Antibody Fv designs against an acyl carrier protein

The target was an acyl carrier protein from the Bacteroidota/Chlorobiota group: MSTIINRDSLLELLSTRLQLLEIEKGDVDTEQSLFEQGILDSLSFLEFAVEIEGKYDIELDFSELEPTEFNSIEKLSKIIENAN

The starting Fv, numbered sequentially along each chain, was: VH: DVQLQESGPSLVKPSQTLSLTCSVTGDSKRILMWSWIRKFPGNRLEYMGYVRYDGSTYYNPSLKSRISITRDTSKNQYYLDLNSVTTEDTATYYCANGIGVYWGQGTLVTVSA VL: DIVLTQSPATLSVTPGNSVSLSCRASQSVILFLHWYQQKSHESPRLLIKFARVRESGIPSRFSGSGSGTDFTLSINSVETEDFGMYFCQQSQEKPRTFGGGTKLEIK

A model of the two together, with the target as the first chain:
């Protein structure tokens, strides 16, 4: 399923950050907020958003979304799927 | 380029329904959320609610279910209905998208007997 | 509801000088804090989104910083066109809320 593929791709984009945080990919809760898990903060989220746009060749306008619509791996993968 | 414009009455009597229209022109396909915001005398801003591209809505609980936000996508128009108004609803009403990249010019609505 | 406290309420400045405006949230809004300018008889204009990202078309003398509960809007070398009201807004939690504003006026 494209959603499953996008989740793995998003986790791979996070791999350097996860290494720095000493978090295993398998320990990331894909349905919970990346901010509440301590995986992203305001700066790293902006960097991550740029990486997503580059990898999937899409334009994301987070100005038109609620935070709860993009704050988890699962939600981001659905946004990416719908943008393709 | 996108432009928003509010229209509706400038004077409404207590207990009536305030009805406003937000008309949108230009390339609005990227806009997913249409909000209503009001500014009371004294510069206090209140976020009233929104309607999204899929028809889903959010309303500020402070409005006690008096609010309805609807859309007509064929006319590219978005509507605010605020029921049972009182003088405390006197404010300048704005429509805006998302977090407010685009704003209408605002329309002052006075609620007075 | 998240309360946003802006300070100072009024800031008088001579054009050419730099200023900083404060917005403090009653609980963390992470990065979901936005800054707007509103001049007399005009609609609000988005300056800074997501605490730090300047909106397209906004002069580089405007910048934002902070995260969590403490946020700052900086205006480097204030110009006469910058006088007016400045508001912050949080979009972390519903209802979205605005600060009470800071009036920037000529000294």
């Amino acid at each position: 399923m494209s959603t499953i593929i996008n989740r793995d791709s998003l986790l791979e984009l996070l791999s350097t950050r996860l290494q720095l945080l000493e978090i295993e990919k398998g320990d990331v809760d894909t349905e919970q907020s990346l901010f509440e898990q301590g995986i992203l903060d305001s700066l790293s989220f902006l960097e991550f958003a740029v990486e997503i746009e580059g990898k999937y060749d899409i334009e994301l306008d987070f100005s038109e979304l609620e935070p709860t619509e993009f704050n988890s791996i699962e939600k981001l993968s659905k946004i990416i799927e719908n943008a393709n | 380029d996108v432009q928003l414009q509010e229209s509706g009455p400038s004077l409404v009597k207590p207990s009536q329904t305030l009805s406003l229209t937000c008309s949108v022109t230009g390339d609005s396909k990227r806009i997913l959320m249409w909000s209503w915001i009001r500014k009371f005398p004294g510069n206090r801003l209140e976020y009233m609610g929104y309607v999204r591209y899929d028809g889903s809505t959010y309303y500020n609980p402070s409005l006690k279910s008096r609010i309805s936000i609807t859309r007509d996508t064929s006319k590219n128009q978005y509507y605010l209905d605020l029921n049972s108004v009182t003088t405390e609803d006197t404010a300048t009403y704005y429509c805006a998208n998302g977090i407010g990249v685009y704003w209408g010019q605002g329309t002052l609505v006075t609620v007075s007997a | 509801d998240i309360v946003l406290t802006q300070s100072p309420a009024t800031l008088s400045v001579t054009p050419g000088n730099s200023v900083s405006l404060s917005c403090r949230a009653s609980q963390s809004v992470i990065l979901f804090l936005h800054w707007y300018q509103q001049k007399s008889h005009e609609s609000p204009r988005l300056l800074i989104k997501f605490a730090r990202v300047r909106e397209s078309g906004i002069p580089s003398r405007f910048s934002g910083s902070g995260s969590g509960t403490d946020f700052t809007l900086s205006i480097n070398s204030v110009e006469t066109e910058d006088f007016g009201m400045y508001f912050c807004q949080q979009s972390q939690e519903k209802p979205r809320t605005f600060g009470g504003g800071t009036k920037l006026e000529i000294k």

All structures and binding outcomes described here were computed, not measured.

Trial 1 made light R52M + light Q92L. In CDR-L2, R52 had only grazed target S42 and L43, as had Q92 of CDR-L3 at target P67. Predicted affinity increased, and the variant became the parent sequence. M52 settled against target L46, L92 against P67, and light I30 gained a backbone hydrogen bond to target S42. Nonpolar side chains probably suited these hydrophobic spots, though either substitution could have supplied the gain.

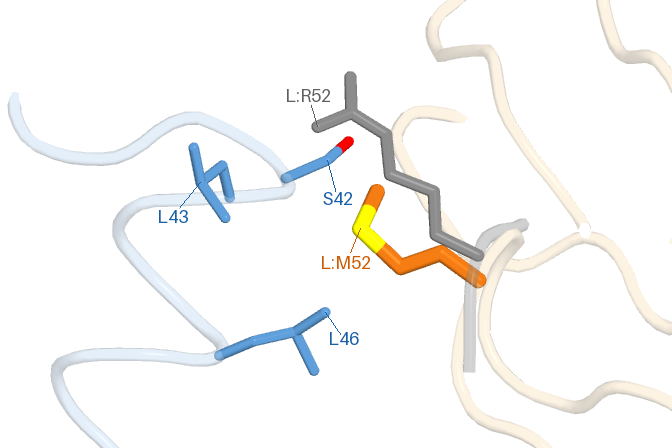
Light R52M is shown near target S42, L43 and L46, with the old side chain gray, the new one orange and target residues blue. Each close-up shows one of several predicted models, with close polar atoms joined by dashes; the description keeps to bonds found in a majority of the models.

Trial 2 combined heavy Y50L + light S91A. Y50, in CDR-H2, had lain against target E66 and hydrogen-bonded to it, while S91 of CDR-L3 had brushed E66 and P67. Computed binding went down sharply. The complex could not be modelled reliably, so the cost of removing either hydroxyl group remained unknown.

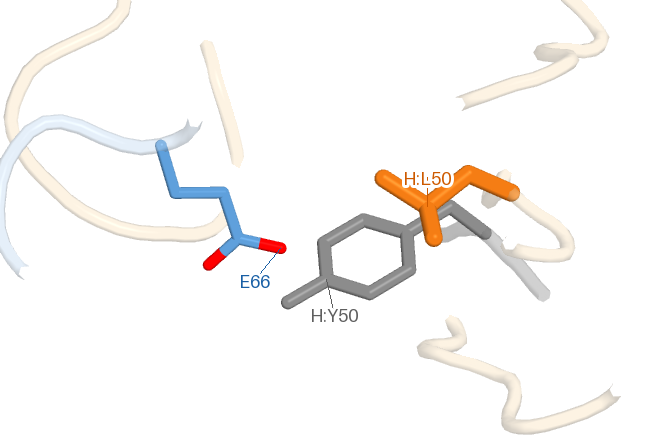
Heavy Y50L is shown with target E66.

Trial 3 introduced light I30S + light R96I. I30 of CDR-L1 had rested on target F35, its backbone bonded to S42, and R96 of CDR-L3 had formed a salt bridge with target E66. The pair was predicted to bind far worse. No dependable placement emerged, plausibly because a hydrophobic contact and a charge pair were given up together.

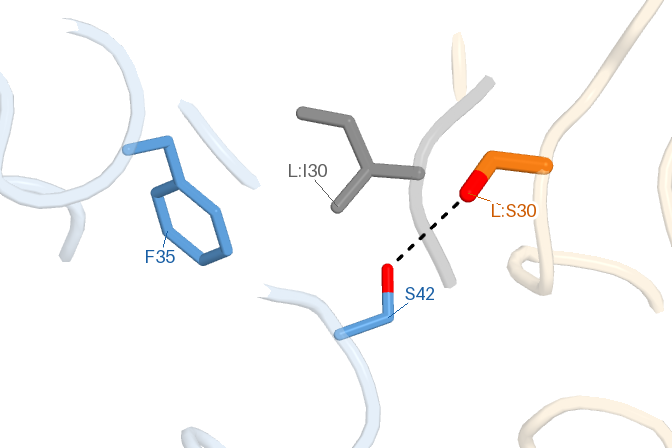
Light I30S is shown beside target F35 and S42.

In trial 4, light V53L + light S91P changed a CDR-L2 valine touching target L46 and the serine at the fringe of target E66 and P67. This scored far below the parent sequence, and its binding geometry was uncertain. Proline may have distorted CDR-L3, or the longer leucine may have fitted poorly.

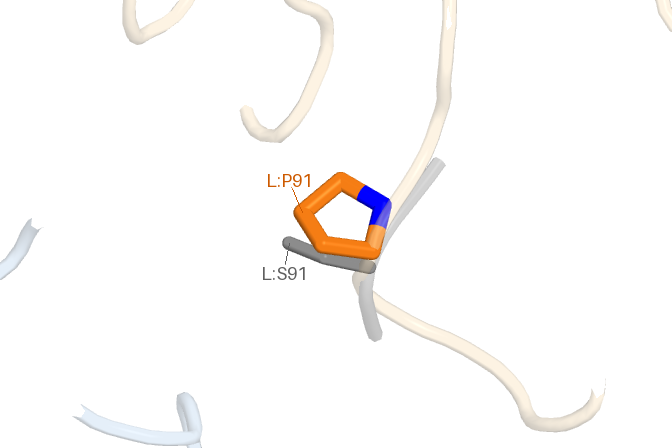
Light S91P is shown, with no target residue near enough to be drawn.

Trial 5 paired heavy R52N + light V53L. Heavy R52, in CDR-H2, had made a salt bridge with target E69 and a hydrogen bond to the E64 backbone; V53 had contacted target L46. Predicted affinity decreased steeply, with no trustworthy model of the complex. Asparagine lacked arginine's reach and charge, a possible cause, but V53L had now appeared in another large loss and was also suspect.

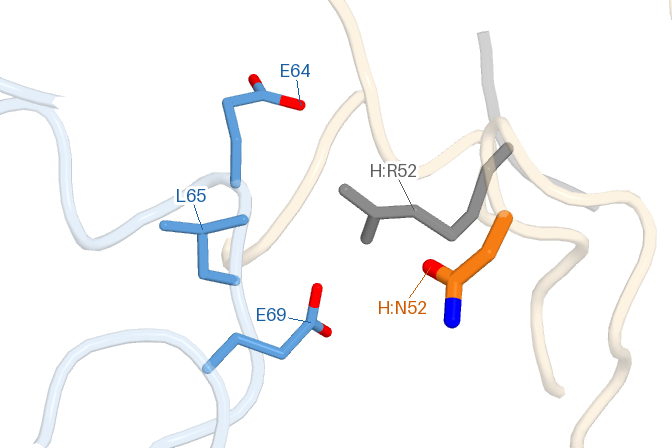
Heavy R52N is shown with target E64, L65 and E69.

Trial 6 tested heavy S28A + light L31P. S28 of CDR-H1 had no consistent contact with the target, whereas L31 of CDR-L1 had nestled against target F35, S42 and L46. The combination was expected to hurt. A28 also made no regular contact, and P31 kept F35 and S42 but lost L46. Light M52 picked up target S42 and L43, but light I30 lost its hold on F35 and S42, and heavy R52 its bond to the E64 backbone. Proline reshaping CDR-L1 seemed the likelier cause.

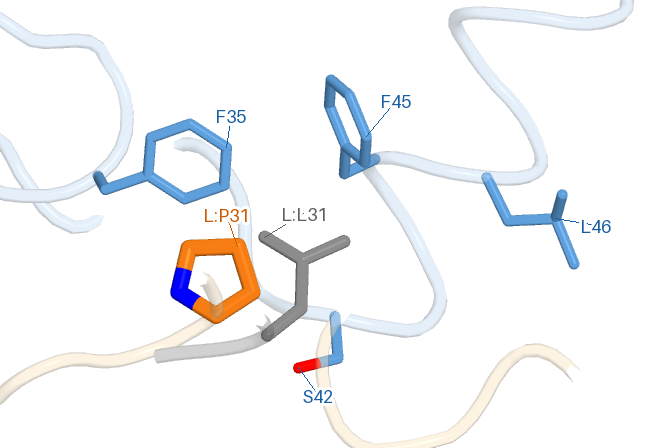
Light L31P is shown among target F35, S42, F45 and L46.

Trial 7, heavy Y50S + light R96E, replaced two partners of target E66, the hydrogen-bonding tyrosine and the salt-bridging arginine. The variant was predicted to bind much worse. Its position on the target was unresolved, though a new carboxylate facing E66 would be expected to turn attraction into repulsion.

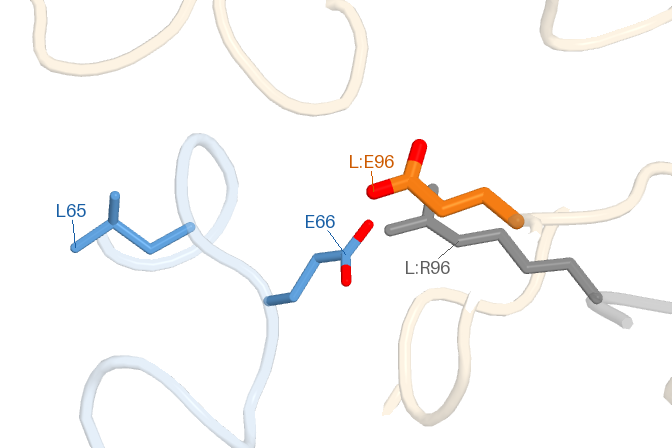
Light R96E is shown near target L65 and E66.

Trial 8 made heavy M33R + heavy R52K. M33 of CDR-H1 had leaned on target E66 and bonded to E64 through its backbone, and R52 had engaged E69 and the E64 backbone. Computed binding dropped a long way, and no convincing complex formed. Extra positive charge was apparently not enough for this acidic loop; R33 may have been crowded, or K52 may have missed arginine's hydrogen-bonding geometry.

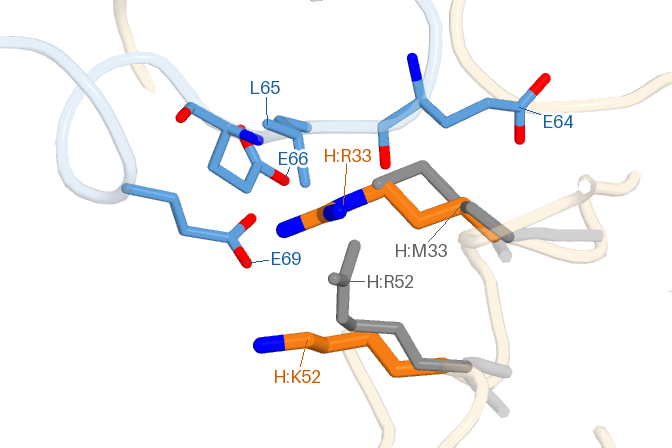
Heavy M33R + heavy R52K is laid onto the parent sequence's pose, with target E64, L65, E66 and E69.

Trial 9 changed two CDR-H2 residues with heavy Y50I + heavy R52G. Between them, they had bonded to target E66, E69 and the E64 backbone. The result scored well below the parent sequence and could not be placed with confidence. Neither new residue had a polar side chain, which probably left the loop little to offer the glutamates.

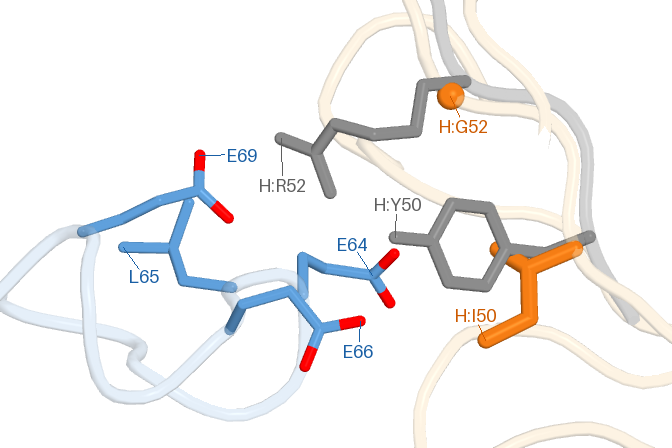
Heavy Y50I + heavy R52G is overlaid on the parent sequence's pose, near target E64, L65, E66 and E69.

Trial 10 made light I30Y alone, where isoleucine had touched target F35 and bonded to S42 through its backbone. Predicted affinity was essentially unchanged, and the parent sequence was retained. Y30 preserved both interactions, suggesting that the position had room for an aromatic ring but gained little from it.

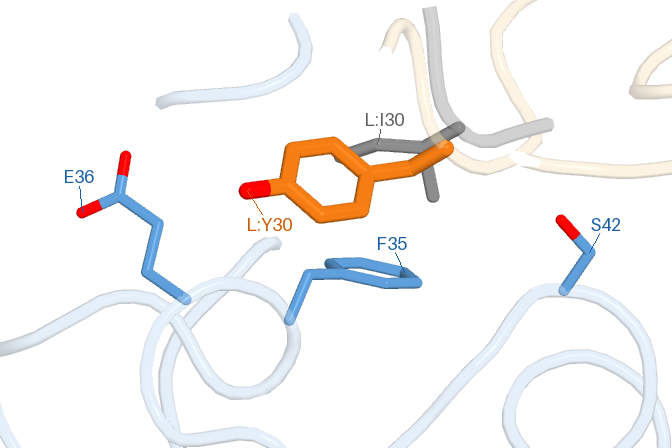
Light I30Y is shown with target F35, E36 and S42.

Trial 11 joined heavy R52I + light F32V. The arginine had reached target E69 and the E64 backbone, while F32 of CDR-L1 had sat against target F35, P67 and F70. The pair was expected to hurt badly. No reliable arrangement was found; valine was probably too small to span the ring-rich patch, and isoleucine could not supply arginine's polar bonds.

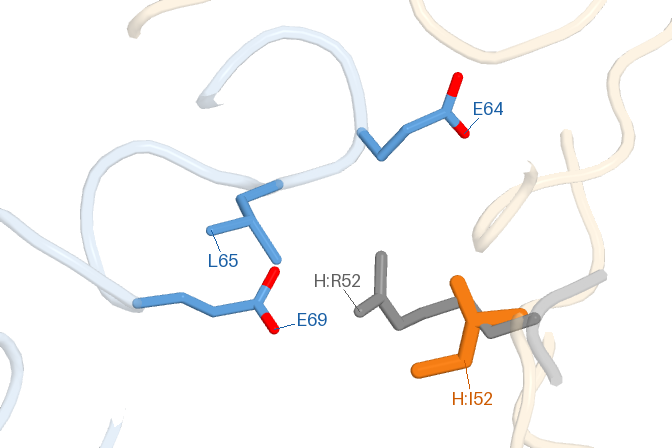
Heavy R52I is superposed on the parent sequence's pose, beside target E64, L65 and E69.

Trial 12 introduced heavy L32K + light K94Q. L32 of CDR-H1 had lain against target E64 and made a backbone hydrogen bond to it; K94 of CDR-L3 had only skimmed target E66. Computed binding went up, and both substitutions entered the parent sequence. K32 kept the leucine's interactions, and Q94 formed a hydrogen bond to E66. That bond, the positive charge beside E64, or both may have accounted for the gain.

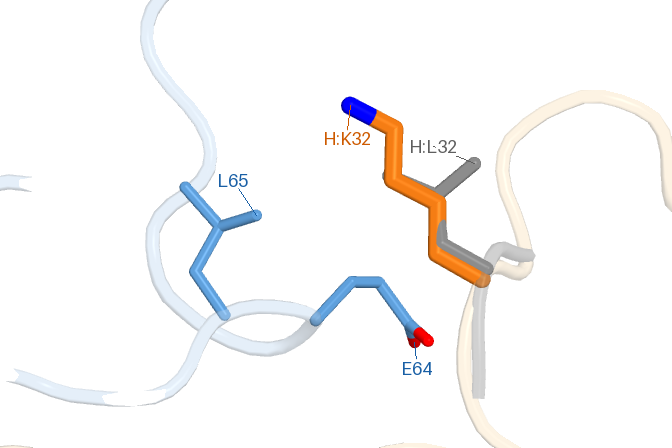
Heavy L32K is shown next to target E64 and L65.

Trial 13 tested heavy Y50T, replacing the tyrosine that had touched and hydrogen-bonded to target E66. It was predicted to bind better and was carried forward. T50 had no lasting target contact, but heavy M33 now also met target E64 and L65, and heavy G98 gained a backbone hydrogen bond to E64, while heavy N97 kept its bond to E64 with less packing. Removing the ring may have let the target loop settle closer. The tyrosine was therefore dispensable here, and the earlier losses with leucine, serine and isoleucine may have reflected their companion substitutions, those particular side chains, or the absence of K32 and Q94.

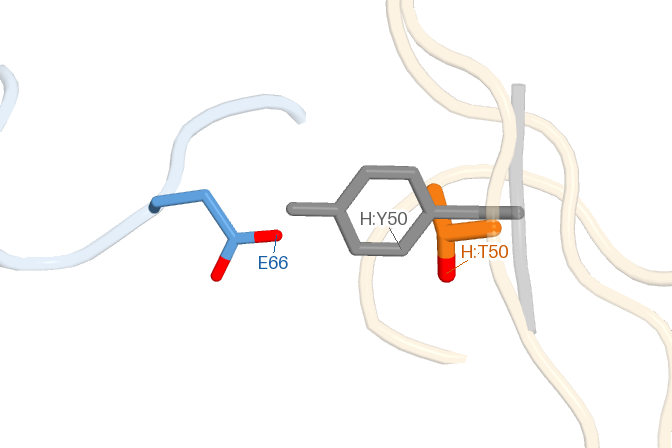
Heavy Y50T is shown with target E66.

Trial 14 made light F50M in CDR-L2, where the ring had rested against target F62 and S63. Predicted affinity decreased. M50 made only glancing contact with target F45 and F62, and light I30 lost its backbone bond to S42. A flexible methionine seemed a poor replacement for a flat ring against this aromatic surface.

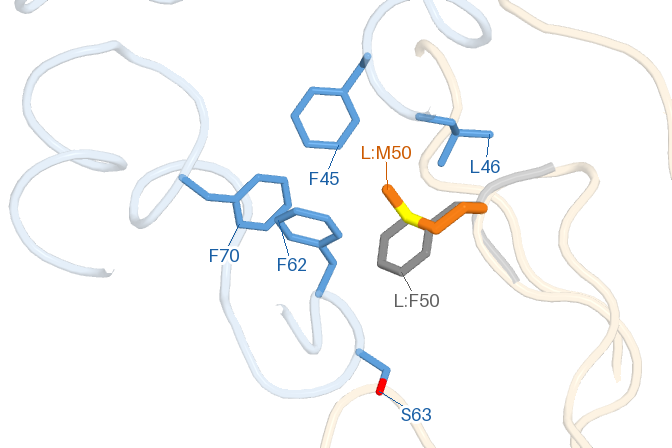
Light F50M is shown among target F45, L46, F62, S63 and F70.

Trial 15 combined heavy N97Y + light R96H. N97 of CDR-H3 had hydrogen-bonded to target E64, and R96 had paired with the charge of E66. The variant scored far below the parent sequence. Y97 still bonded to E64 and pressed against it, but H96 offered E66 only a hydrogen bond. Heavy M33 and G98 lost their backbone bonds to E64, heavy K32 gained target L65, and light L31 traded target L46 for F45. The bulky tyrosine may have dislodged E64, and the missing salt bridge may have added to the cost.

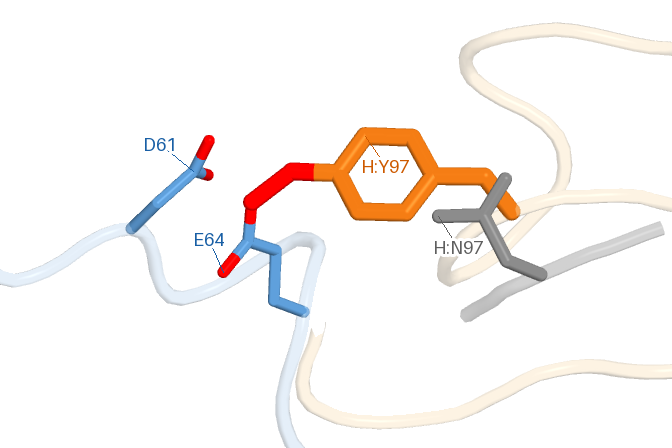
Heavy N97Y is shown near target D61 and E64.

Trial 16 enlarged two CDR-L1 residues with light L31Y + light F32W. L31 had contacted target F35, S42 and L46, and F32 had contacted F35, P67 and F70. Computed binding went down heavily. Both rings kept those partners, and Y31 added F45. Light I30 touched S42 but lost its backbone bond there, and light V53 lost L46. Crowding was plausible, although these contacts did not fully explain so large a fall.

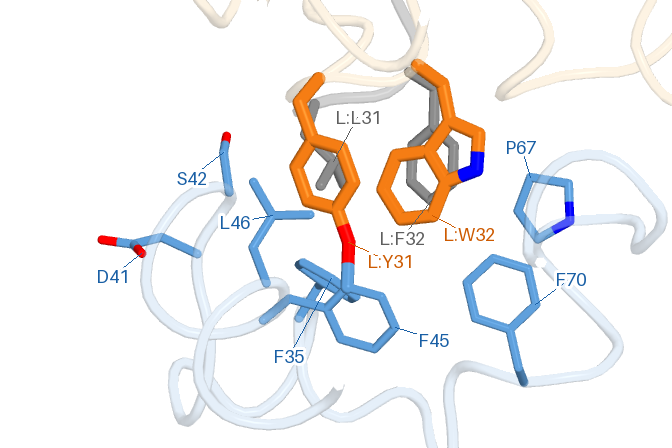
Light L31Y + light F32W is shown with target F35, S42, F45, L46, P67 and F70.

The best design came from trial 13 and carried heavy L32K + heavy Y50T + light R52M + light Q92L + light K94Q. It was predicted to bind far better than the starting Fv, with moderate confidence in the modelled interface.

Its sequence was: VH: DVQLQESGPSLVKPSQTLSLTCSVTGDSKRIKMWSWIRKFPGNRLEYMGTVRYDGSTYYNPSLKSRISITRDTSKNQYYLDLNSVTTEDTATYYCANGIGVYWGQGTLVTVSA VL: DIVLTQSPATLSVTPGNSVSLSCRASQSVILFLHWYQQKSHESPRLLIKFAMVRESGIPSRFSGSGSGTDFTLSINSVETEDFGMYFCQQSLEQPRTFGGGTKLEIK

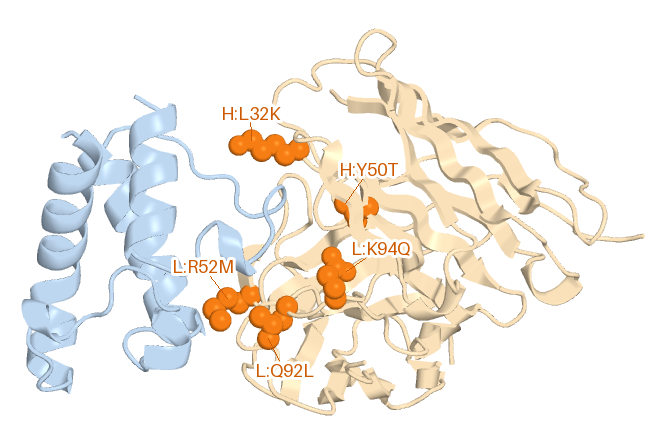
The final complex is shown with the target pale blue, the binder pale orange and side chains that differ from the start as orange spheres.

The predictions favored polar partners for the target's acidic loop. Target E64 was held by the backbones of heavy K32, M33 and G98 and by heavy N97, while heavy I99 bonded backbone to backbone with target S63. Target E66 took a salt bridge from light R96 and a hydrogen bond from light Q94, with threonine preferred over tyrosine at heavy 50. Arginine looked worth keeping at light 96 and heavy 52, although neither was changed alone, and in the final model heavy R52 lay against E66 without its earlier E69 salt bridge.

On the hydrophobic surface, the predictions favored nonpolar side chains of fitting size: isoleucine or tyrosine at light 30 and leucine at light 31 against target F35, phenylalanine at light 32 against F35, P67 and F70, phenylalanine at light 50 against F62, light M52 and V53 against L46, and light L92 against P67. They argued against methionine at light 50 and, on the weaker evidence of paired substitutions, against proline in the light-chain loops, larger rings at light 31 and 32, bulk at heavy 33 or 97, and negative charge facing target E66.